# Editing a minibinder against a flavin-dependent oxidoreductase

The starting design is a 91-residue minibinder that rests a helix and the edges of two strands against its target, an LLM class flavin-dependent oxidoreductase from Actinomycetota.

Target: MAEAVEILRKLLDGEEVSFAGEHYRLPRVQTMRSRQDRVPLLVGVNGRQALAHAAGHADIIGFTMLGRTLEDGQRHEVRWQPDRLDATIAYFRQQAGNRWPRLELNALVQAVVVSNDRREAAQDAAARVPALRVDDALVTPFLALGTHDQIAEHLLACREQWGISYFSVRDIAEFAPVIERLRRVDAQL

Starting design: GRRAERRGEVLVAAARSLLEHLPPDAQLVVAGADDDTVVLAVEPGLTALDDGIRIAPIDPDAPDAVVYDVDADDPEEPVPVEEALPRFRLP

The predicted pose of the binder on its target:
Amino acid sequence: MAEAVEILRKLLDGEEVSFAGEHYRLPRVQTMRSRQDRVPLLVGVNGRQALAHAAGHADIIGFTMLGRTLEDGQRHEVRWQPDRLDATIAYFRQQAGNRWPRLELNALVQAVVVSNDRREAAQDAAARVPALRVDDALVTPFLALGTHDQIAEHLLACREQWGISYFSVRDIAEFAPVIERLRRVDAQL
Amino acid sequence: GRRAERRGEVLVAAARSLLEHLPPDAQLVVAGADDDTVVLAVEPGLTALDDGIRIAPIDPDAPDAVVYDVDADDPEEPVPVEEALPRFRLP
């Protein structure tokens, strides 16, 4: 991961690159310059070592807070306790140093459940997602549960708590009413 | 070695393809890389809101969510992510 990110950063910037590392070897190569002045690089990370490397090279850090891989080799337990995310972001800020003000924090919203009973939606999520507690399901940036208004307020609360302001969603059509609600708040201010 | 050179070739091919086709407001996602594969996706332009919230779709079925495979017959030809790797999903 680390060597690939470093090489991609340089290639996307239009730099001439030679690289001879443990995992990657490039002859002297150069790509075309991007149409953007700087192509933004988002790196999804899980774990402190990958996070420390990404702090030096990424523009956007995507948190997942995934835990142990299950026996099928594909599904994961989650580490969505608020205090674990707090500690991970504190560690990342330390590793980023003077780059911290230039970095953006991202979360993948793994599920959106539109419901008039937000607590029942959190109970259902905790029953299905390994290692997920109900109280953590209500506050995690990795779920969006409740009415469209409650989900919009939830995203704002996540920004306040962790500085996470960039949310990736799997179903933009379902999320469109949340976007519209946030736009109406913006227009009233 | 030979495998490290192959990984380098795959990464250069991926970067060239992205630079040719990347929308002006898109962002590159490195969702996973192991010794033999690099998963790249492009997120479309973001909806920026007054409170500094940015929201973007991530859809691995979109044409810009692709995989470059070191062991493929043509490592410069990407495949859809669902053909090469499992989708990123909750258990």

The binder's first helix covers target Leu8, Leu11 and Tyr24. Its first strand pairs with the target backbone at Pro40, Leu42 and Gly44, while its fourth pairs at Ser165, Phe167 and Val169.

All structures here are modelled, so every binding effect is a prediction, not a measurement. Each candidate edits the best binder so far, called the parent.

## 1. Pro86 to Leu

What does leucine do in the binder's sixth strand, where Pro86 touches target Gln74?

Result: Predicted binding is essentially unchanged, and the parent stays. The pose shifts, and Leu86 hydrogen-bonds through its backbone to target Val169 while packing against target Ile172 and Ile179. Binder Leu49 loses target Leu182 and Arg183, which may offset the gain.

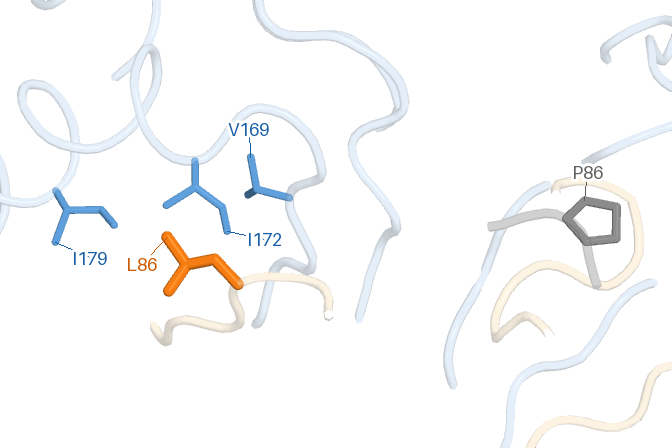
Pro86 to Leu near target Val169, Ile172 and Ile179, with the old binder overlaid on the new pose (old side chain gray, new orange, target blue). In every panel, a dashed line is a polar contact in that particular model; some don't hold up in repeat predictions, and the text doesn't count them.

## 2. Pro91 to Leu

The binder's last residue, Pro91, rests on target Arg75. How does leucine compare?

Result: The predicted effect is neutral, and the edit is dropped. Leu91 meets target Gln110, Ala111 and Val129, apparently trading one patch for a comparable one.

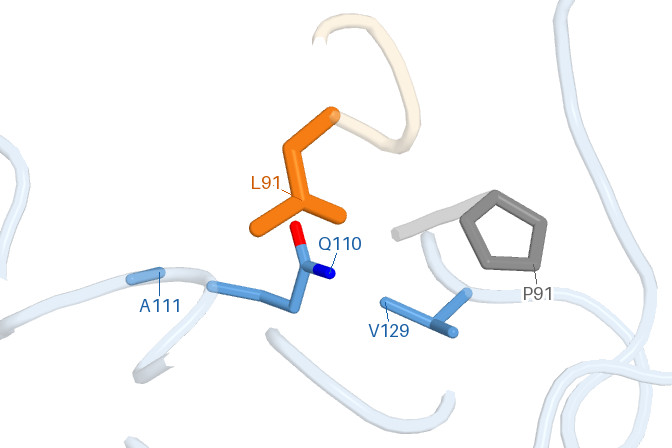
Pro91 to Leu beside target Gln110, Ala111 and Val129, with the old binder overlaid.

## 3. Ala62 to Ser

Loop residue Ala62 has no lasting contact with the target. Does a hydroxyl here matter?

Result: Predicted binding is stronger, and this becomes the parent. Ser62 also stays clear of the target. Binder Leu40 picks up target Leu8, but other contacts disappear, leaving no clear explanation.

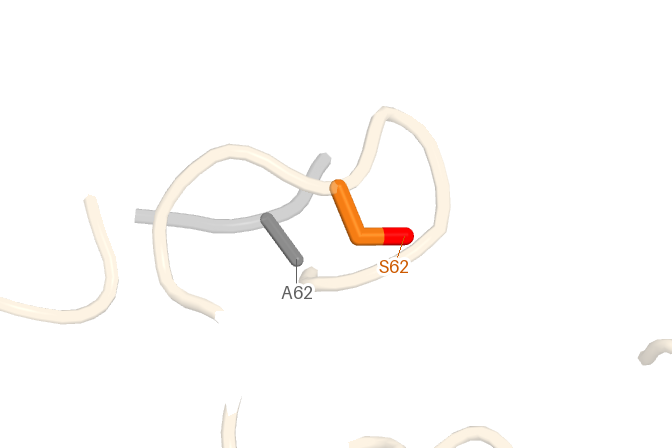
Ala62 to Ser, with no target residue near enough to show.

## 4. Leu22 to Glu

Just past the binder's first helix, Leu22 packs against target Val39. What happens with a charged side chain?

Result: The modelled interface improves, and Glu22 is kept. It hydrogen-bonds to target Ser34 and the backbone of target Arg35 and Gln36, while binder Leu18 takes over the Val39 contact. A carboxylate probably suits this polar loop, which offers hydrogen-bond donors that leucine's side chain cannot use.

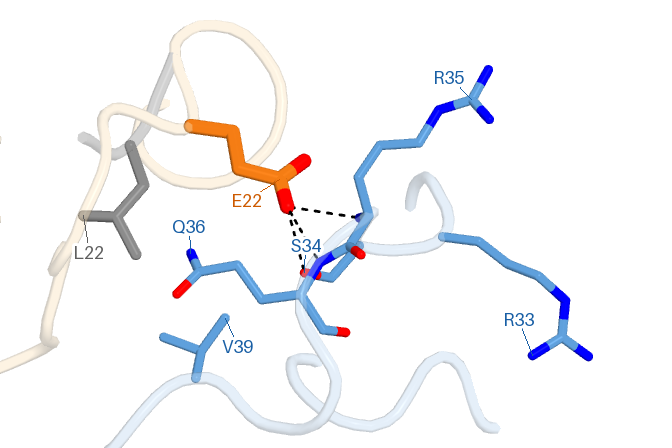
Leu22 to Glu among target Arg33, Ser34, Arg35, Gln36 and Val39.

## 5. Glu5 to Asp

Helix residue Glu5 lies against target Arg25. Does a shorter acid behave differently?

Result: Predicted binding holds steady, so Glu5 remains. Asp5 forms a salt bridge with that arginine, but such pairs often add little when water competes for both charges.

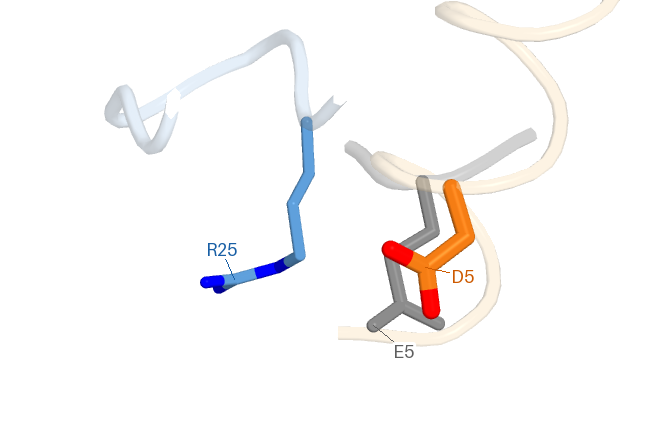
Glu5 to Asp next to target Arg25.

## 6. Leu46 to Ala and Pro86 to Leu

Leu46 grazes target Tyr166, and Pro86 still touches target Gln74. What do these edits do together?

Result: This candidate is a far better predicted binder, and both edits carry forward. The pose shifts, with Ala46 against target Tyr166. Leu86 bonds to the backbone of target Val169 and packs against target Ile172 and Ile179, while binder Glu83 gains a salt bridge to target Arg170.

The sixth strand appears to displace the fourth along the target's strand edge. Leucine plausibly allows this because, unlike proline, it has a backbone NH to donate. Yet Leu86 alone made no difference in candidate 1, so the gain seems to depend on its partner or on the edits kept since.

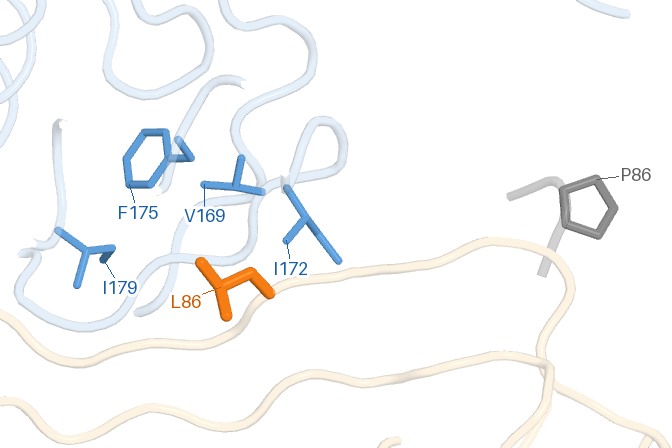
Pro86 to Leu with target Val169, Ile172, Phe175 and Ile179, the old binder overlaid.

## 7. Val70 to Arg and Ala84 to Ser

Val70 packs against target Tyr24, and Ala84 brushes target Val169, Arg170 and Ile172. How do more polar residues fare?

Result: Predicted binding is much weaker, and neither edit is kept. Arg70 loses the tyrosine, while Ser84 remains a marginal contact. Giving up nonpolar packing on the ring is a plausible cost, though the edits cannot be separated.

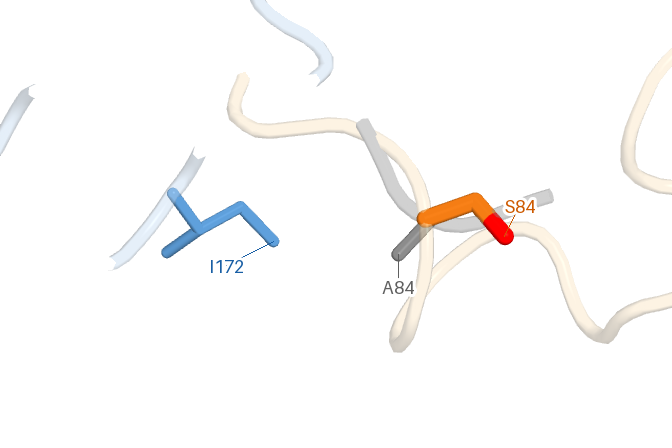
Ala84 to Ser near target Ile172.

## 8. Asp50 to Ser and Ala84 to Leu

Asp50 has no steady partner on the target, and Ala84 only skims target Val169, Arg170 and Ile172. What follows from shrinking one and enlarging the other?

Result: The predicted effect is strongly negative, so the parent stands. In a shifted pose, Ser50 touches target Asp186 and Leu84 finds no lasting contact. The binder's helix loses contacts with target Thr31 and Met32. Both tested pairs that replace Ala84 fare badly, hinting that it matters without proving it.

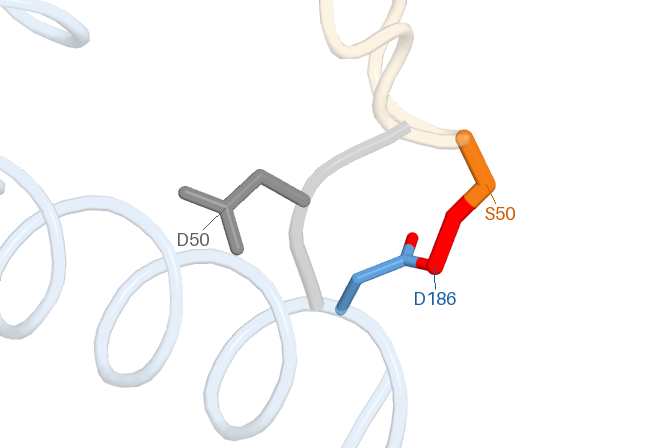
Asp50 to Ser beside target Asp186, with the old binder overlaid.

## 9. Pro91 to Lys

In the parent's present pose, Pro91 packs against target Asp186 and bonds through its backbone to target Arg159. What does lysine do here?

Result: The modelled interface deteriorates sharply, and Pro91 stays. The pose shifts, placing Lys91 by target Gln74 and Arg75, and binder Ile53 leaves target Leu182 and Arg183. A flexible, positive side chain may be a poor anchor beside Arg159.

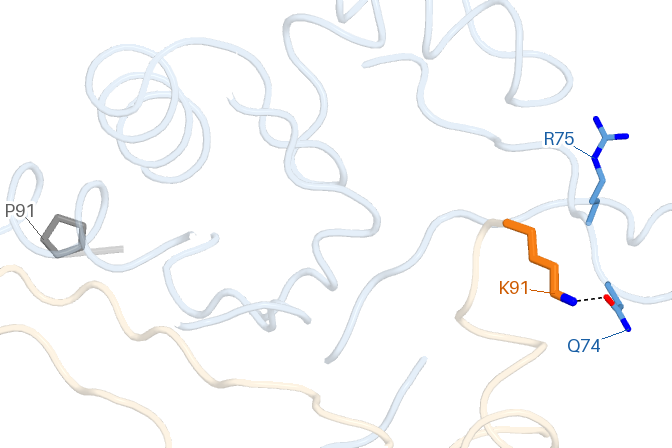
Pro91 to Lys near target Gln74 and Arg75, with the old binder overlaid.

## 10. Glu83 to Gln and Arg89 to Val

Glu83 forms a salt bridge with target Arg170. Arg89 forms another with target Glu104 and lies against target Tyr166. What if both become neutral?

Result: This is a poorer predicted binder and is set aside. Both bridges vanish as the pose shifts, leaving Gln83 without a steady partner and Val89 on target His76. The charges may jointly hold the sixth strand in register.

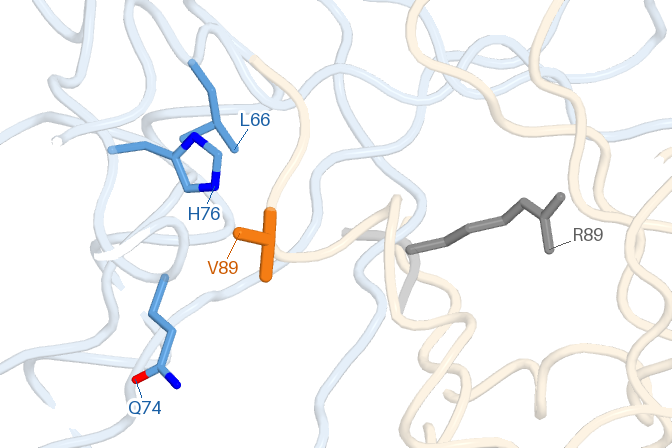
Arg89 to Val with target Leu66, Gln74 and His76, the old binder overlaid.

## 11. Leu86 to Pro and Phe88 to Leu

Leu86 pairs with target Val169 and covers target Ile172 and Ile179. Phe88 pairs with target Phe167 and packs among target Leu155, Phe167, Val169, Phe175 and Ile179. How does the strand respond to these replacements?

Result: Predicted binding is far weaker, and both edits are discarded. The pose shifts, Pro86 merely grazes target Gln74, and Leu88 makes no steady contact. Losing a backbone donor and a large aromatic side chain together probably releases the strand.

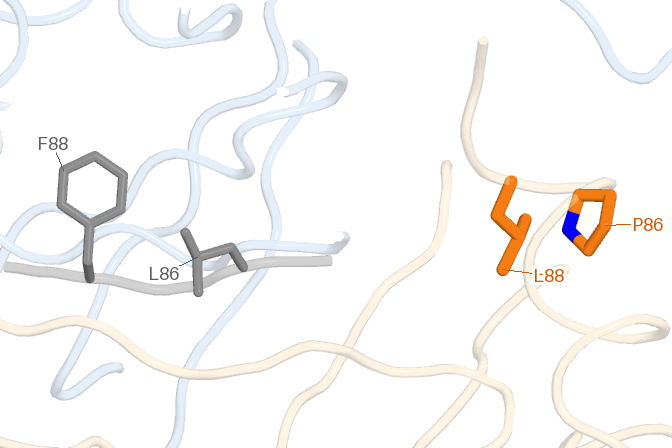
Leu86 to Pro and Phe88 to Leu, with the old binder overlaid and no target residue close enough to show.

## 12. Pro91 to Ser

How does a small polar residue compare with Pro91 at target Arg159 and Asp186?

Result: The predicted effect is negative, so proline remains. Ser91 keeps the backbone bond to target Arg159 and hydrogen-bonds to target Asp186, but binder Leu90 loses target Leu155. Taken with the lysine result, this suggests that proline's rigid ring helps seat the terminus in this pose. Leucine was tolerated, but only in the earlier arrangement.

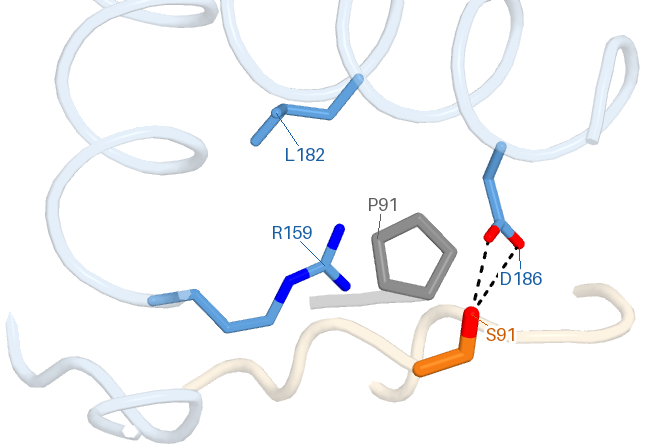
Pro91 to Ser with target Arg159, Leu182 and Asp186.

## 13. Ile53 to Tyr

Ile53 rests on target Leu182 and Arg183. What does an aromatic ring change?

Result: The candidate is about level with the parent in predicted binding and is not kept. Tyr53 retains that packing and hydrogen-bonds to target Asp186 and the backbone of target Leu182. Binder Phe88 loses its packing on target Leu155 and Phe167, possibly cancelling the benefit.

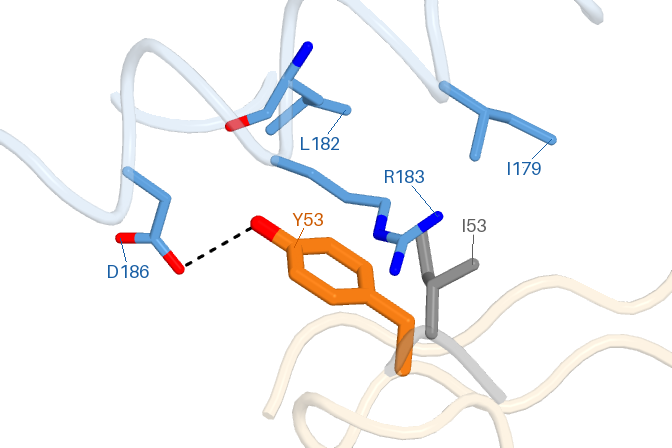
Ile53 to Tyr beside target Ile179, Leu182, Arg183 and Asp186.

## 14. Val39 to Thr and Ala46 to Leu

The binder's Val39 makes no steady target contact, while Ala46 touches target Tyr166. What comes of adding a hydroxyl to one and restoring leucine at the other?

Result: Predicted binding is stronger, and this pair enters the parent. Thr39 stays off the interface and Leu46 packs against the same tyrosine. Binder Asp35 gains contacts with target Met1 and His23, while Glu22 loses hydrogen bonds to the target. The cause is unclear, but the new pose evidently does not require Ala46.

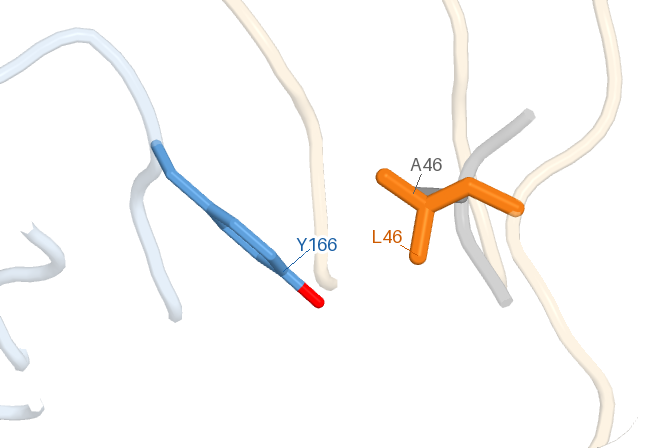
Ala46 to Leu against target Tyr166.

## 15. Val12 to Ile and Asp35 to Pro

Val12 packs against target Leu26 and Val29. Asp35 touches target His23 and hydrogen-bonds to it and to the backbone of target Met1. How do isoleucine and proline compare?

Result: The modelled interface deteriorates markedly, and the parent is retained. Ile12 keeps valine's contacts, whereas Pro35 touches target His23 but makes neither hydrogen bond. That loss is the likelier cause, although neither edit is tested alone.

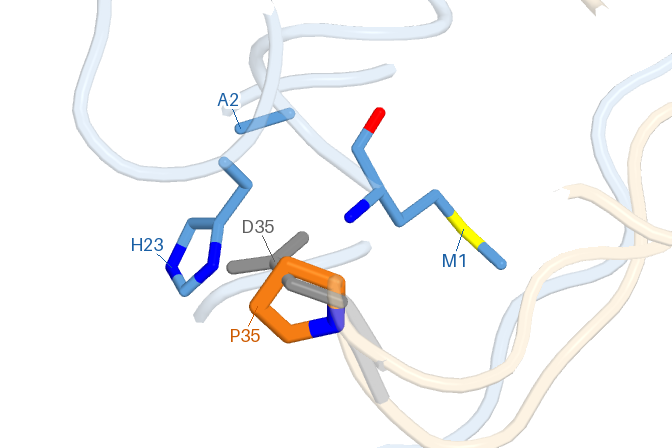
Asp35 to Pro near target Met1, Ala2 and His23.

## What this target wants

Candidate 14 is the best overall, a far better predicted binder than the start, with a confidently modelled interface. It carries Leu22 to Glu, Val39 to Thr, Ala62 to Ser and Pro86 to Leu.

Final design: GRRAERRGEVLVAAARSLLEHEPPDAQLVVAGADDDTVTLAVEPGLTALDDGIRIAPIDPDSPDAVVYDVDADDPEEPVPVEEALLRFRLP

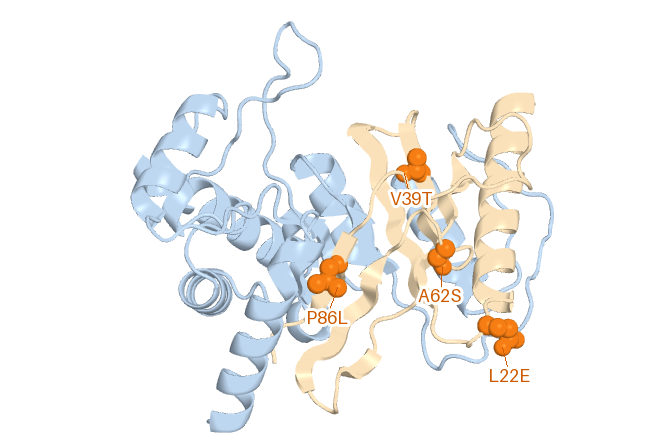
The final complex, with the target pale blue, the binder pale orange and side chains that differ from the start as orange spheres.

The predictions favor a binder that pairs with two target strand edges. Binder Leu28 and Val30 hold the edge from Pro40 to Gly44, while Leu86, Phe88 and Leu90 hold the edge from Ser165 to Val169. Large hydrophobic side chains suit the latter three positions, covering the patch around target Phe167, Phe175 and Ile179. Nonpolar binder residues at 11, 12 and 70 cover the region around target Tyr24 and Leu26.

Around this packing, the models favor complementary polar groups: binder Glu22 by target Arg35, Asp35 by target Met1 and His23, Glu83 by target Arg170, and Arg89 by target Glu104.

They disfavor lysine or serine in place of the binder's Pro91, replacing Leu86 and Phe88 together with proline and leucine, and neutralizing both Glu83 and Arg89. Paired edits also counsel caution at binder Asp35, Val70 and Ala84. Extra polar contacts, as at binder positions 5 and 53, do not by themselves ensure stronger predicted binding.